Designing a minibinder for a MobA-like NTP transferase domain

The target is a bacterial MobA-like NTP transferase domain-containing protein. Its binding site takes in several largely hydrophobic strands and the loops and helices around them.

Target sequence: MGKLKALLPFGGRTVIEQVIHNLLQVNLDGVAVVLGHRAPEIAAVLEPLPVRMVHNARYREGMTSSVQAALEQIVPIPEAYMLALVDQPHLGHEPAQHVLEAFTQTRQGLVIPTYQGKRGHPIVLSCKYRQEVLDLGPDQGLNLVTRGHPEDTLEVPLADEFILQDMDYPEDYEAVLKQWQQRMHAS

Starting binder, 64 residues: MRLTDEELRALRETAEQFGRSLAEAIRRYLARRREWRRAHGGDDDDDAFPPAPIPAVVVVDDDQ

Computed backbone of the complex, before any changes:
Amino acid sequence: MGKLKALLPFGGRTVIEQVIHNLLQVNLDGVAVVLGHRAPEIAAVLEPLPVRMVHNARYREGMTSSVQAALEQIVPIPEAYMLALVDQPHLGHEPAQHVLEAFTQTRQGLVIPTYQGKRGHPIVLSCKYRQEVLDLGPDQGLNLVTRGHPEDTLEVPLADEFILQDMDYPEDYEAVLKQWQQRMHAS
Amino acid sequence: MRLTDEELRALRETAEQFGRSLAEAIRRYLARRREWRRAHGGDDDDDAFPPAPIPAVVVVDDDQ
């Protein structure tokens, strides 16, 4: 696959532009984008957008290193982070807004959306877990943190199955795009 | 709108960091503070030191 998933067309935007567009509608204080593989190509698309770019030189180590890069470079330390995936261009802003509102109201350390009992994204991670994430090894996933504090985790049941659905493979892109287009036309 | 000097300093830093105007940073912060007030009665808790910002972090490299 010669073309980056983030730069695939998604309606009148690229995938990454659509994800950012959705997040910019949420009452977040900002959007940071972590770039690694082929960063200059993605950065060119992001340049006119009101986002911060965070460069991760260790991107070959995987997703954990990208989250760690953001946590290291966003200073002063924020109250919390909403962790979002580029693979969810079809997810509207409403689920993210609900998760943020639940965090604002409860101040639970981890706020995680669910659909039919399954955890999805985006999630909110309190800064109190920042160092725990930074201490993860390259072989360790975020689930060690997000499943390690059940007493400080609020699961937010939502009706939107798209919080579970990612675009992992090329055939996912076509399915996701078709589903999103149908939702937009179902007015 | 009532912002302390400390809040304004923090919001300027947030706006600069995320490529937003100060006006937009203020608007979003105040929207969250209003939601907090609505949920909790809207009183003395709003006089506490304002919370640090909450940004989104978008990870692009998770596809392989």

The binder lays two helices against the target and pairs a short strand with the backbone of two target segments, G30 to V34 and M82 to V86. All structures here are predicted, and every change in binding is a model's estimate rather than a measurement. Each mutant is made from the baseline, the best design so far, and compared with it. Residues belong to the binder unless assigned to the target.

1. What does D61→E do at a loop position with no steady target contact? Predicted binding is about the same, so the starting design remains the baseline. The longer side chain reaches target M63, apparently to little effect.

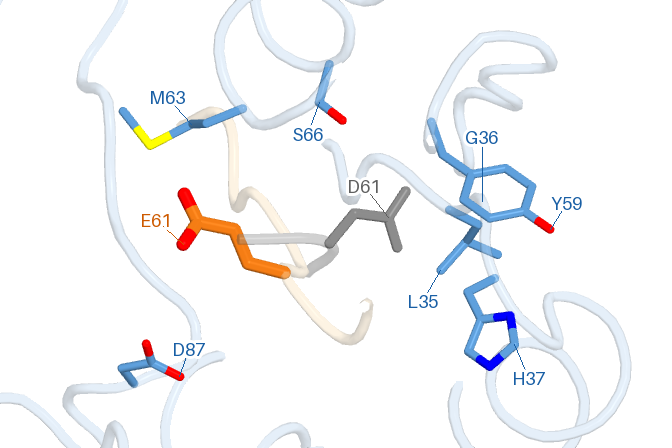
D61→E near target M63, S66 and D87, with the old side chain gray, the new one orange and target residues blue. In every panel, a dashed line is a polar contact in that particular model; the description keeps to bonds found in a majority of the models.

2. How does Q17→E fare, given that this first-helix glutamine rests against target R52 and hydrogen-bonds to it? The mutant is predicted to bind more weakly. E17 forms a salt bridge with the arginine, which may not repay the cost of stripping water from a charged group.

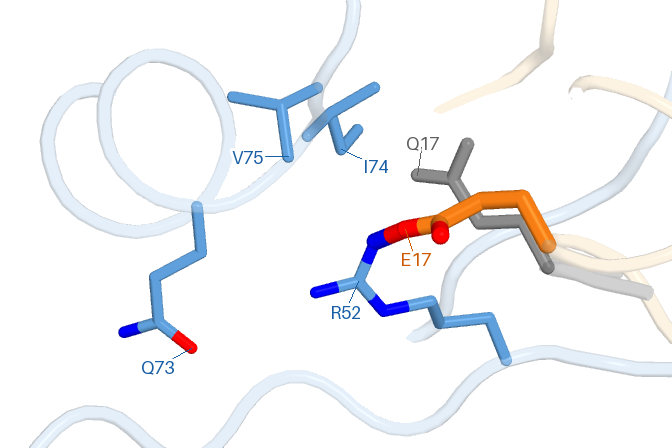
Q17→E beside target R52, I74 and V75.

3. What if Q17→E comes with I54→L, at a loop residue that hydrogen-bonds to target D29 and contacts target E79, A80, L100 and F103? The pair is computed to be unfavorable. No reliable bound arrangement emerges, so contacts cannot explain the result.

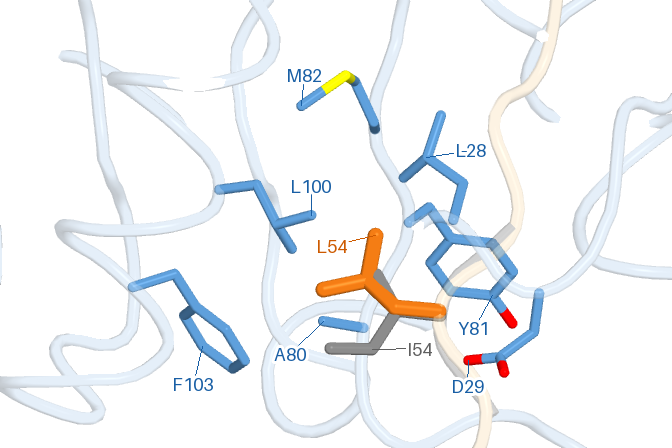
I54→L among target A80, L100 and F103.

4. What follows from E13→A, Q17→E and R20→I, whose original residues meet target P76, R52 and the L28 backbone, respectively? Predicted binding is weaker. A13 loses its contact, I20 only grazes the target, and E17 again pairs with target R52. Q17→E is unfavorable alone, so the other two need not be responsible.

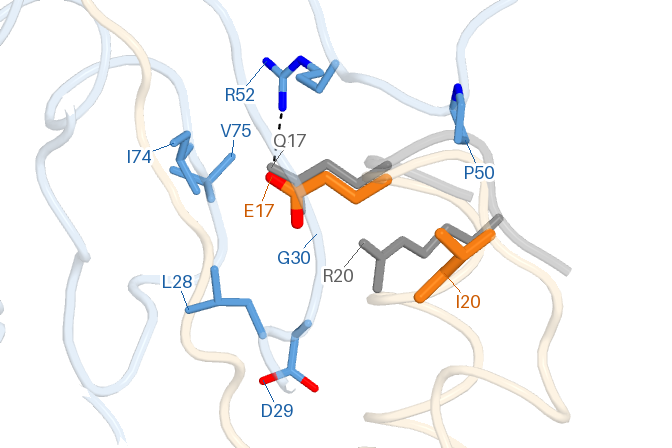
Q17→E and R20→I with target D29, P50 and R52.

5. Does V59→I matter, where the strand's backbone pairs with target A84 and V86? By the score, hardly at all. I59 keeps the pairing and adds contact with target S66 and V67, perhaps offset by contacts lost from the binder's helices.

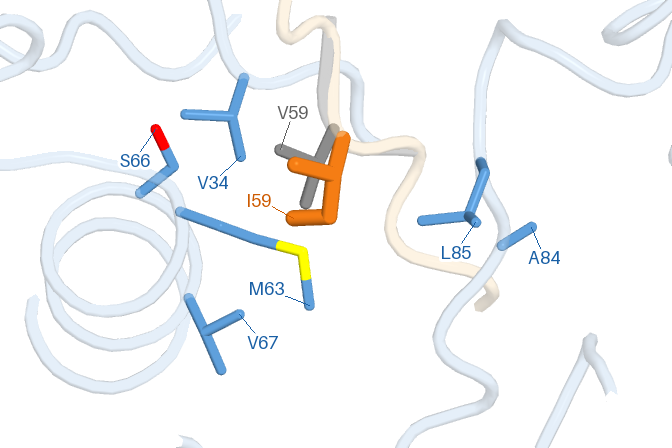
V59→I near target S66, V67 and A84.

6. What comes of T14→Y, R20→H and D63→N, when T14 touches target D29, R20 bonds to the backbone of target L28, and D63 has no steady partner? Expected affinity is essentially unchanged. Y14 lies against target I74, P76 and P78, while H20 and N63 make only glancing contact. Hydrogen bonds lost at positions 20 and 28 may cancel the new packing.

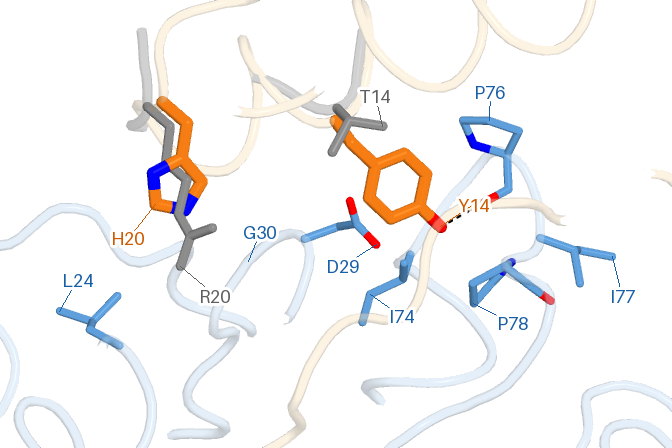
T14→Y and R20→H with target D29, I74, P76 and P78.

7. What about F18→V, G19→A and D61→T, where F18 lies across target G30, V31, A32 and R52 and the other two scarcely engage? This mutant is inferior by the score. V18 and A19 hold no steady contact and the binder shifts, although T61 reaches target M63 and D87. Losing the aromatic ring plausibly unseats the first helix, but that change is not tested alone.

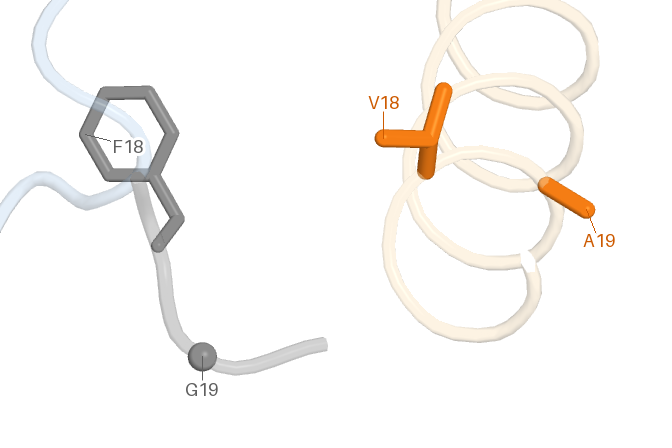
F18→V and G19→A, with the old binder laid onto the new pose.

8. How do E13→L, R20→E and I54→T perform, replacing residues that meet target P76, target L28 and the patch around target L100, respectively? They are expected to reduce affinity. The binder cannot be placed with confidence, so it is only a guess that small, polar threonine suits that hydrophobic patch poorly.

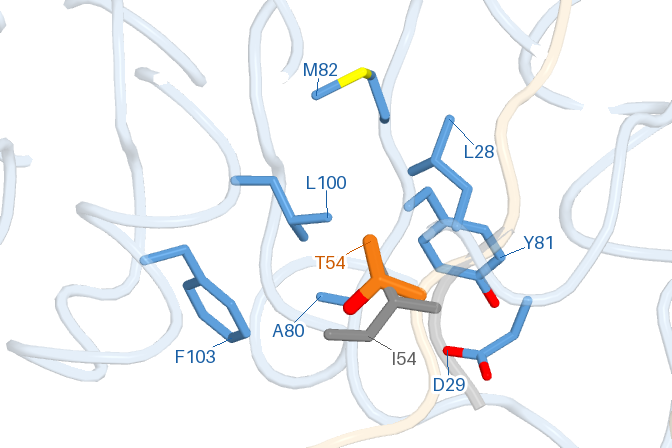
I54→T among target A80, L100 and F103.

9. What happens when the unengaged loop aspartate gives way to serine, in D61→S? Predicted binding holds level. S61 finds no steady partner either, suggesting that the charge here matters little.

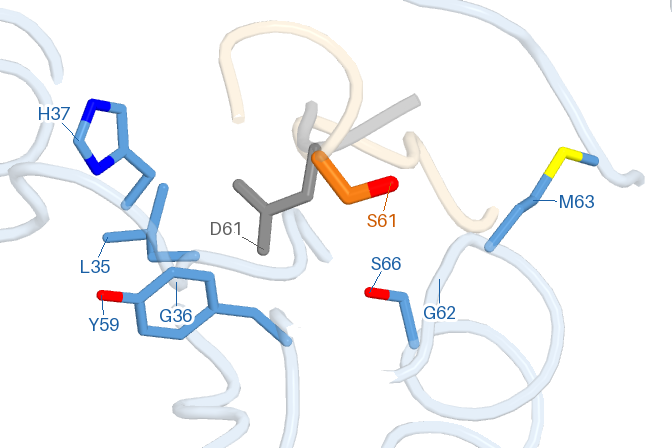
D61→S near target G62, M63 and S66.

10. What is the effect of A56→I, at a strand residue touching target L23, together with D62→K, at one lacking steady contact? The mutant is predicted to bind more weakly. I56 keeps its backbone pairing and adds target L28, V31 and M82, while K62 forms salt bridges with target D87 and D166. Isoleucine may crowd its space, though the lysine could also be responsible.

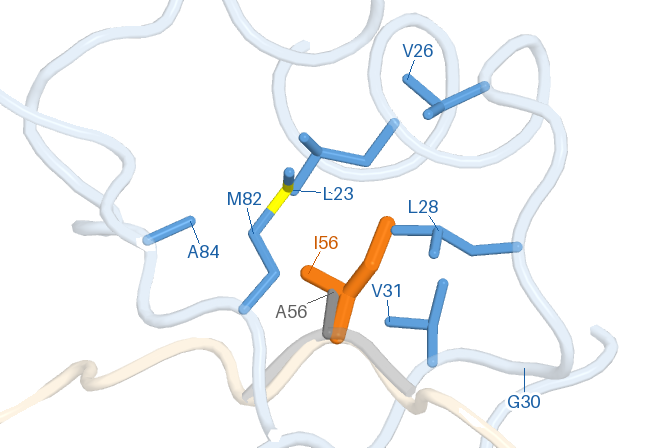
A56→I among target L23, L28, V31 and M82.

11. Does W36→M change anything where the second helix leans on target T104? Computed affinity stays about the same. M36 merely brushes target T104 and R107, so the large ring probably contributes little in this design.

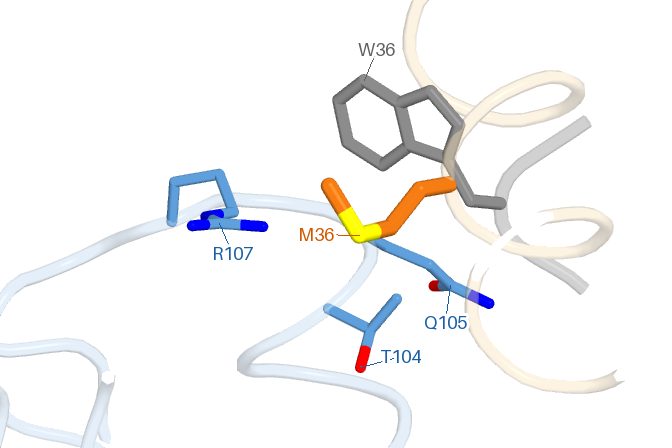
W36→M beside target T104, Q105 and R107.

12. How do R20→K and Y29→E turn out, with R20 bonded to the backbone of target L28 and Y29 skimming target D29? They are computed to be unfavorable. K20 bonds to the backbone of target D29 instead, E29 has no steady contact, and R32 loses its salt bridge to that aspartate. The new negative charge may disturb this pairing, but neither substitution is isolated.

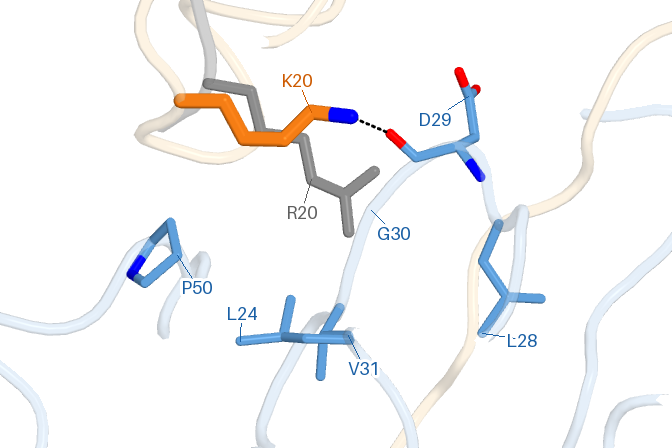
R20→K near target L28, D29 and G30.

13. What does E35→V do, at a second-helix residue that hydrogen-bonds to target Q105? The mutant is predicted to bind more tightly and becomes the baseline. V35 sits against target E101, T104 and Q105. In several earlier mutants E35 lies close to target E101, so valine probably relieves repulsion between like charges while adding nonpolar contact.

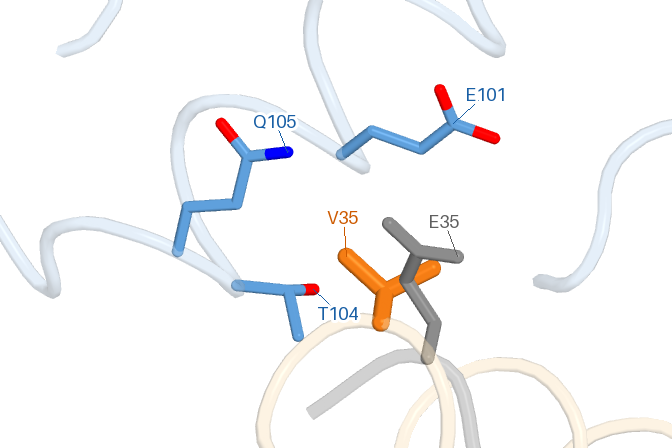
E35→V beside target E101, T104 and Q105.

14. What do E13→L and A56→V bring, where E13 touches target P76 and A56 now touches target L23 and V31? Predicted binding barely moves, and neither is kept. L13 loses its contact, whereas V56 adds target L28 and M82. Its neighbors V57 and V58 give up some packing, so the added bulk may simply trade one contact for another.

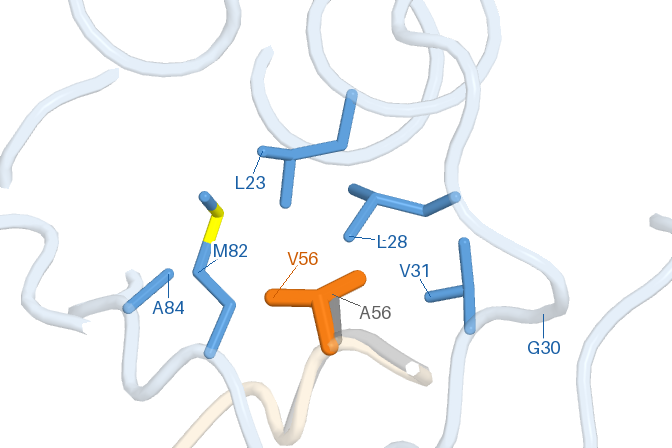
A56→V among target L23, L28, V31 and M82.

15. How do Q17→Y, D47→R and V59→P fare, when Q17 bonds to target R52 and V75, D47 has no steady partner, and V59 pairs with target A84 and V86? The mutant is superior by the score, and all three enter the baseline. Y17 rests on target R52, I74 and V75 and hydrogen-bonds to the backbone of target Q73. R47 stays unengaged, and P59 exchanges backbone pairing for contact with target M63. The broad, uncharged tyrosine is a plausible contributor, but the credit cannot be divided.

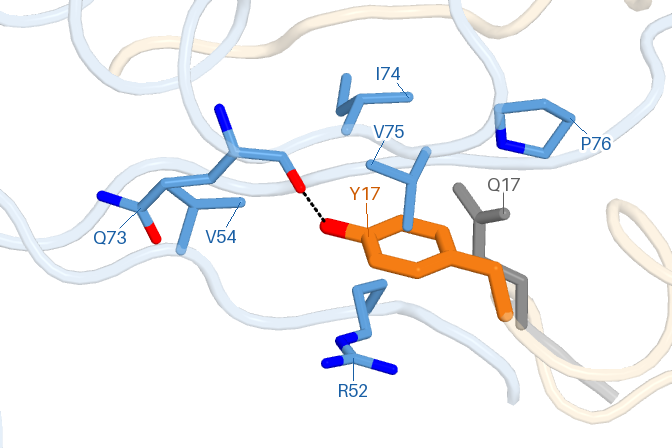
Q17→Y with target R52, Q73, I74 and V75.

16. What happens with A56→W, at the alanine facing target L23 and V31? Predicted binding is weaker, so alanine stays. W56 keeps the backbone pairing and reaches further, to target residues including M82, A96 and P122, while T14, R28 and P53 lose contacts. The ring probably takes more room than the site comfortably offers.

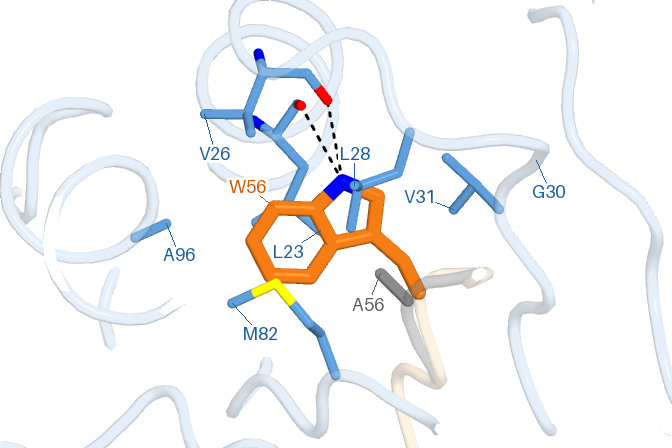
A56→W among target L23, V31, M82 and A96.

17. What results from A31→L and H40→N, at second-helix residues that only graze target N27 and Q105, respectively? The pair is expected to enhance affinity and joins the baseline. L31 settles against target N27, and N40 hydrogen-bonds to the backbone of target Q105. Either or both may seat the helix more firmly.

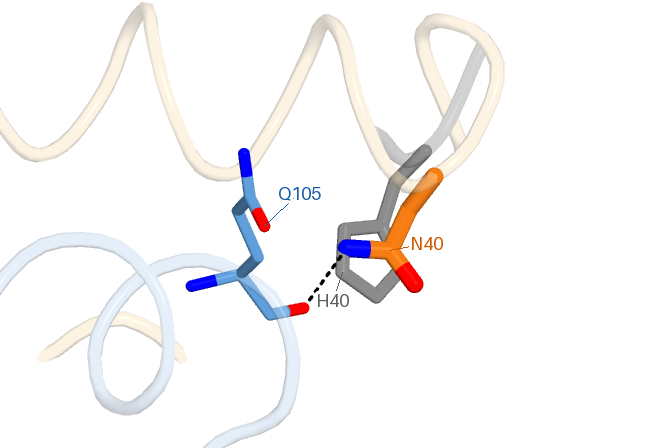
H40→N beside target Q105.

18. Does R20→V matter, now that the arginine only skims target L24, D29 and G30? Predicted binding is much the same, and the baseline stands. V20 has no steady contact, suggesting that this position contributes little in the current design.

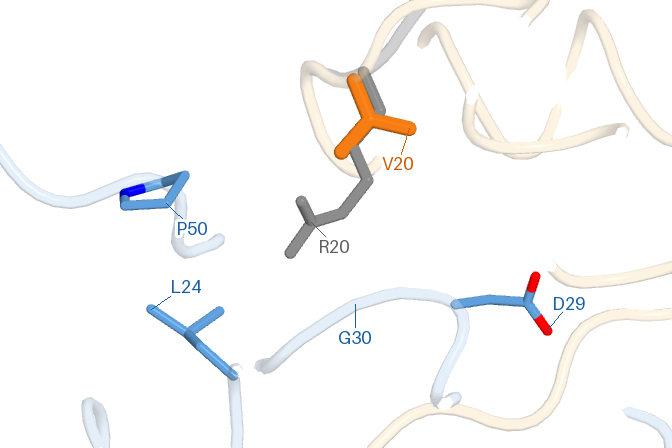
R20→V near target L24, D29 and G30.

The best design is mutant 17, which carries Q17→Y, A31→L, E35→V, H40→N, D47→R and V59→P. It is predicted to bind far more tightly than the starting binder, and its interface is modelled with confidence.

Final sequence: MRLTDEELRALRETAEYFGRSLAEAIRRYLLRRRVWRRANGGDDDDRAFPPAPIPAVVPVDDDQ

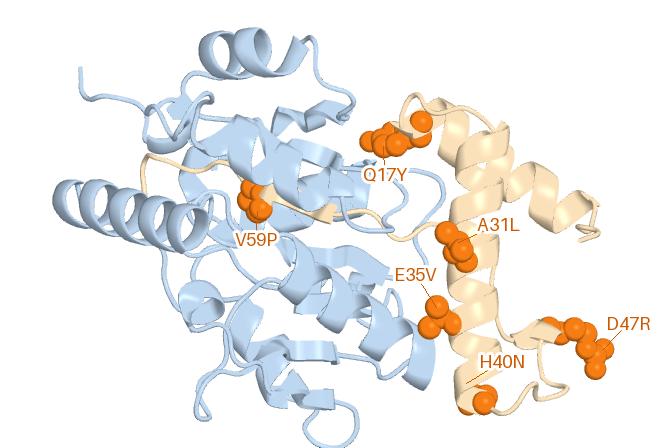
The whole final complex, with the target pale blue, the binder pale orange and side chains that differ from the start as orange spheres.

The predictions favor a binder built around a nonpolar stretch from P53 to V60, much of which pairs with the target's backbone. Within it they favor isoleucine at 54, against target L100 and F103, and a small side chain at 56, while position 59 accepts valine, isoleucine or proline. On the first helix, the preferred design places aromatic residues at 17 and 18 around target R52. On the second, it has valine at 35 near target E101, the only gain traced to a single substitution, along with leucine at 31, asparagine at 40 and an arginine at 32 paired with target D29. Positions 20, 36 and 61 tolerate some variation.

The predictions argue against glutamate at 17 or 35 and tryptophan at 56. Less certainly, because other substitutions accompany them, they also disfavor isoleucine at 56, shrinking F18 and replacing I54.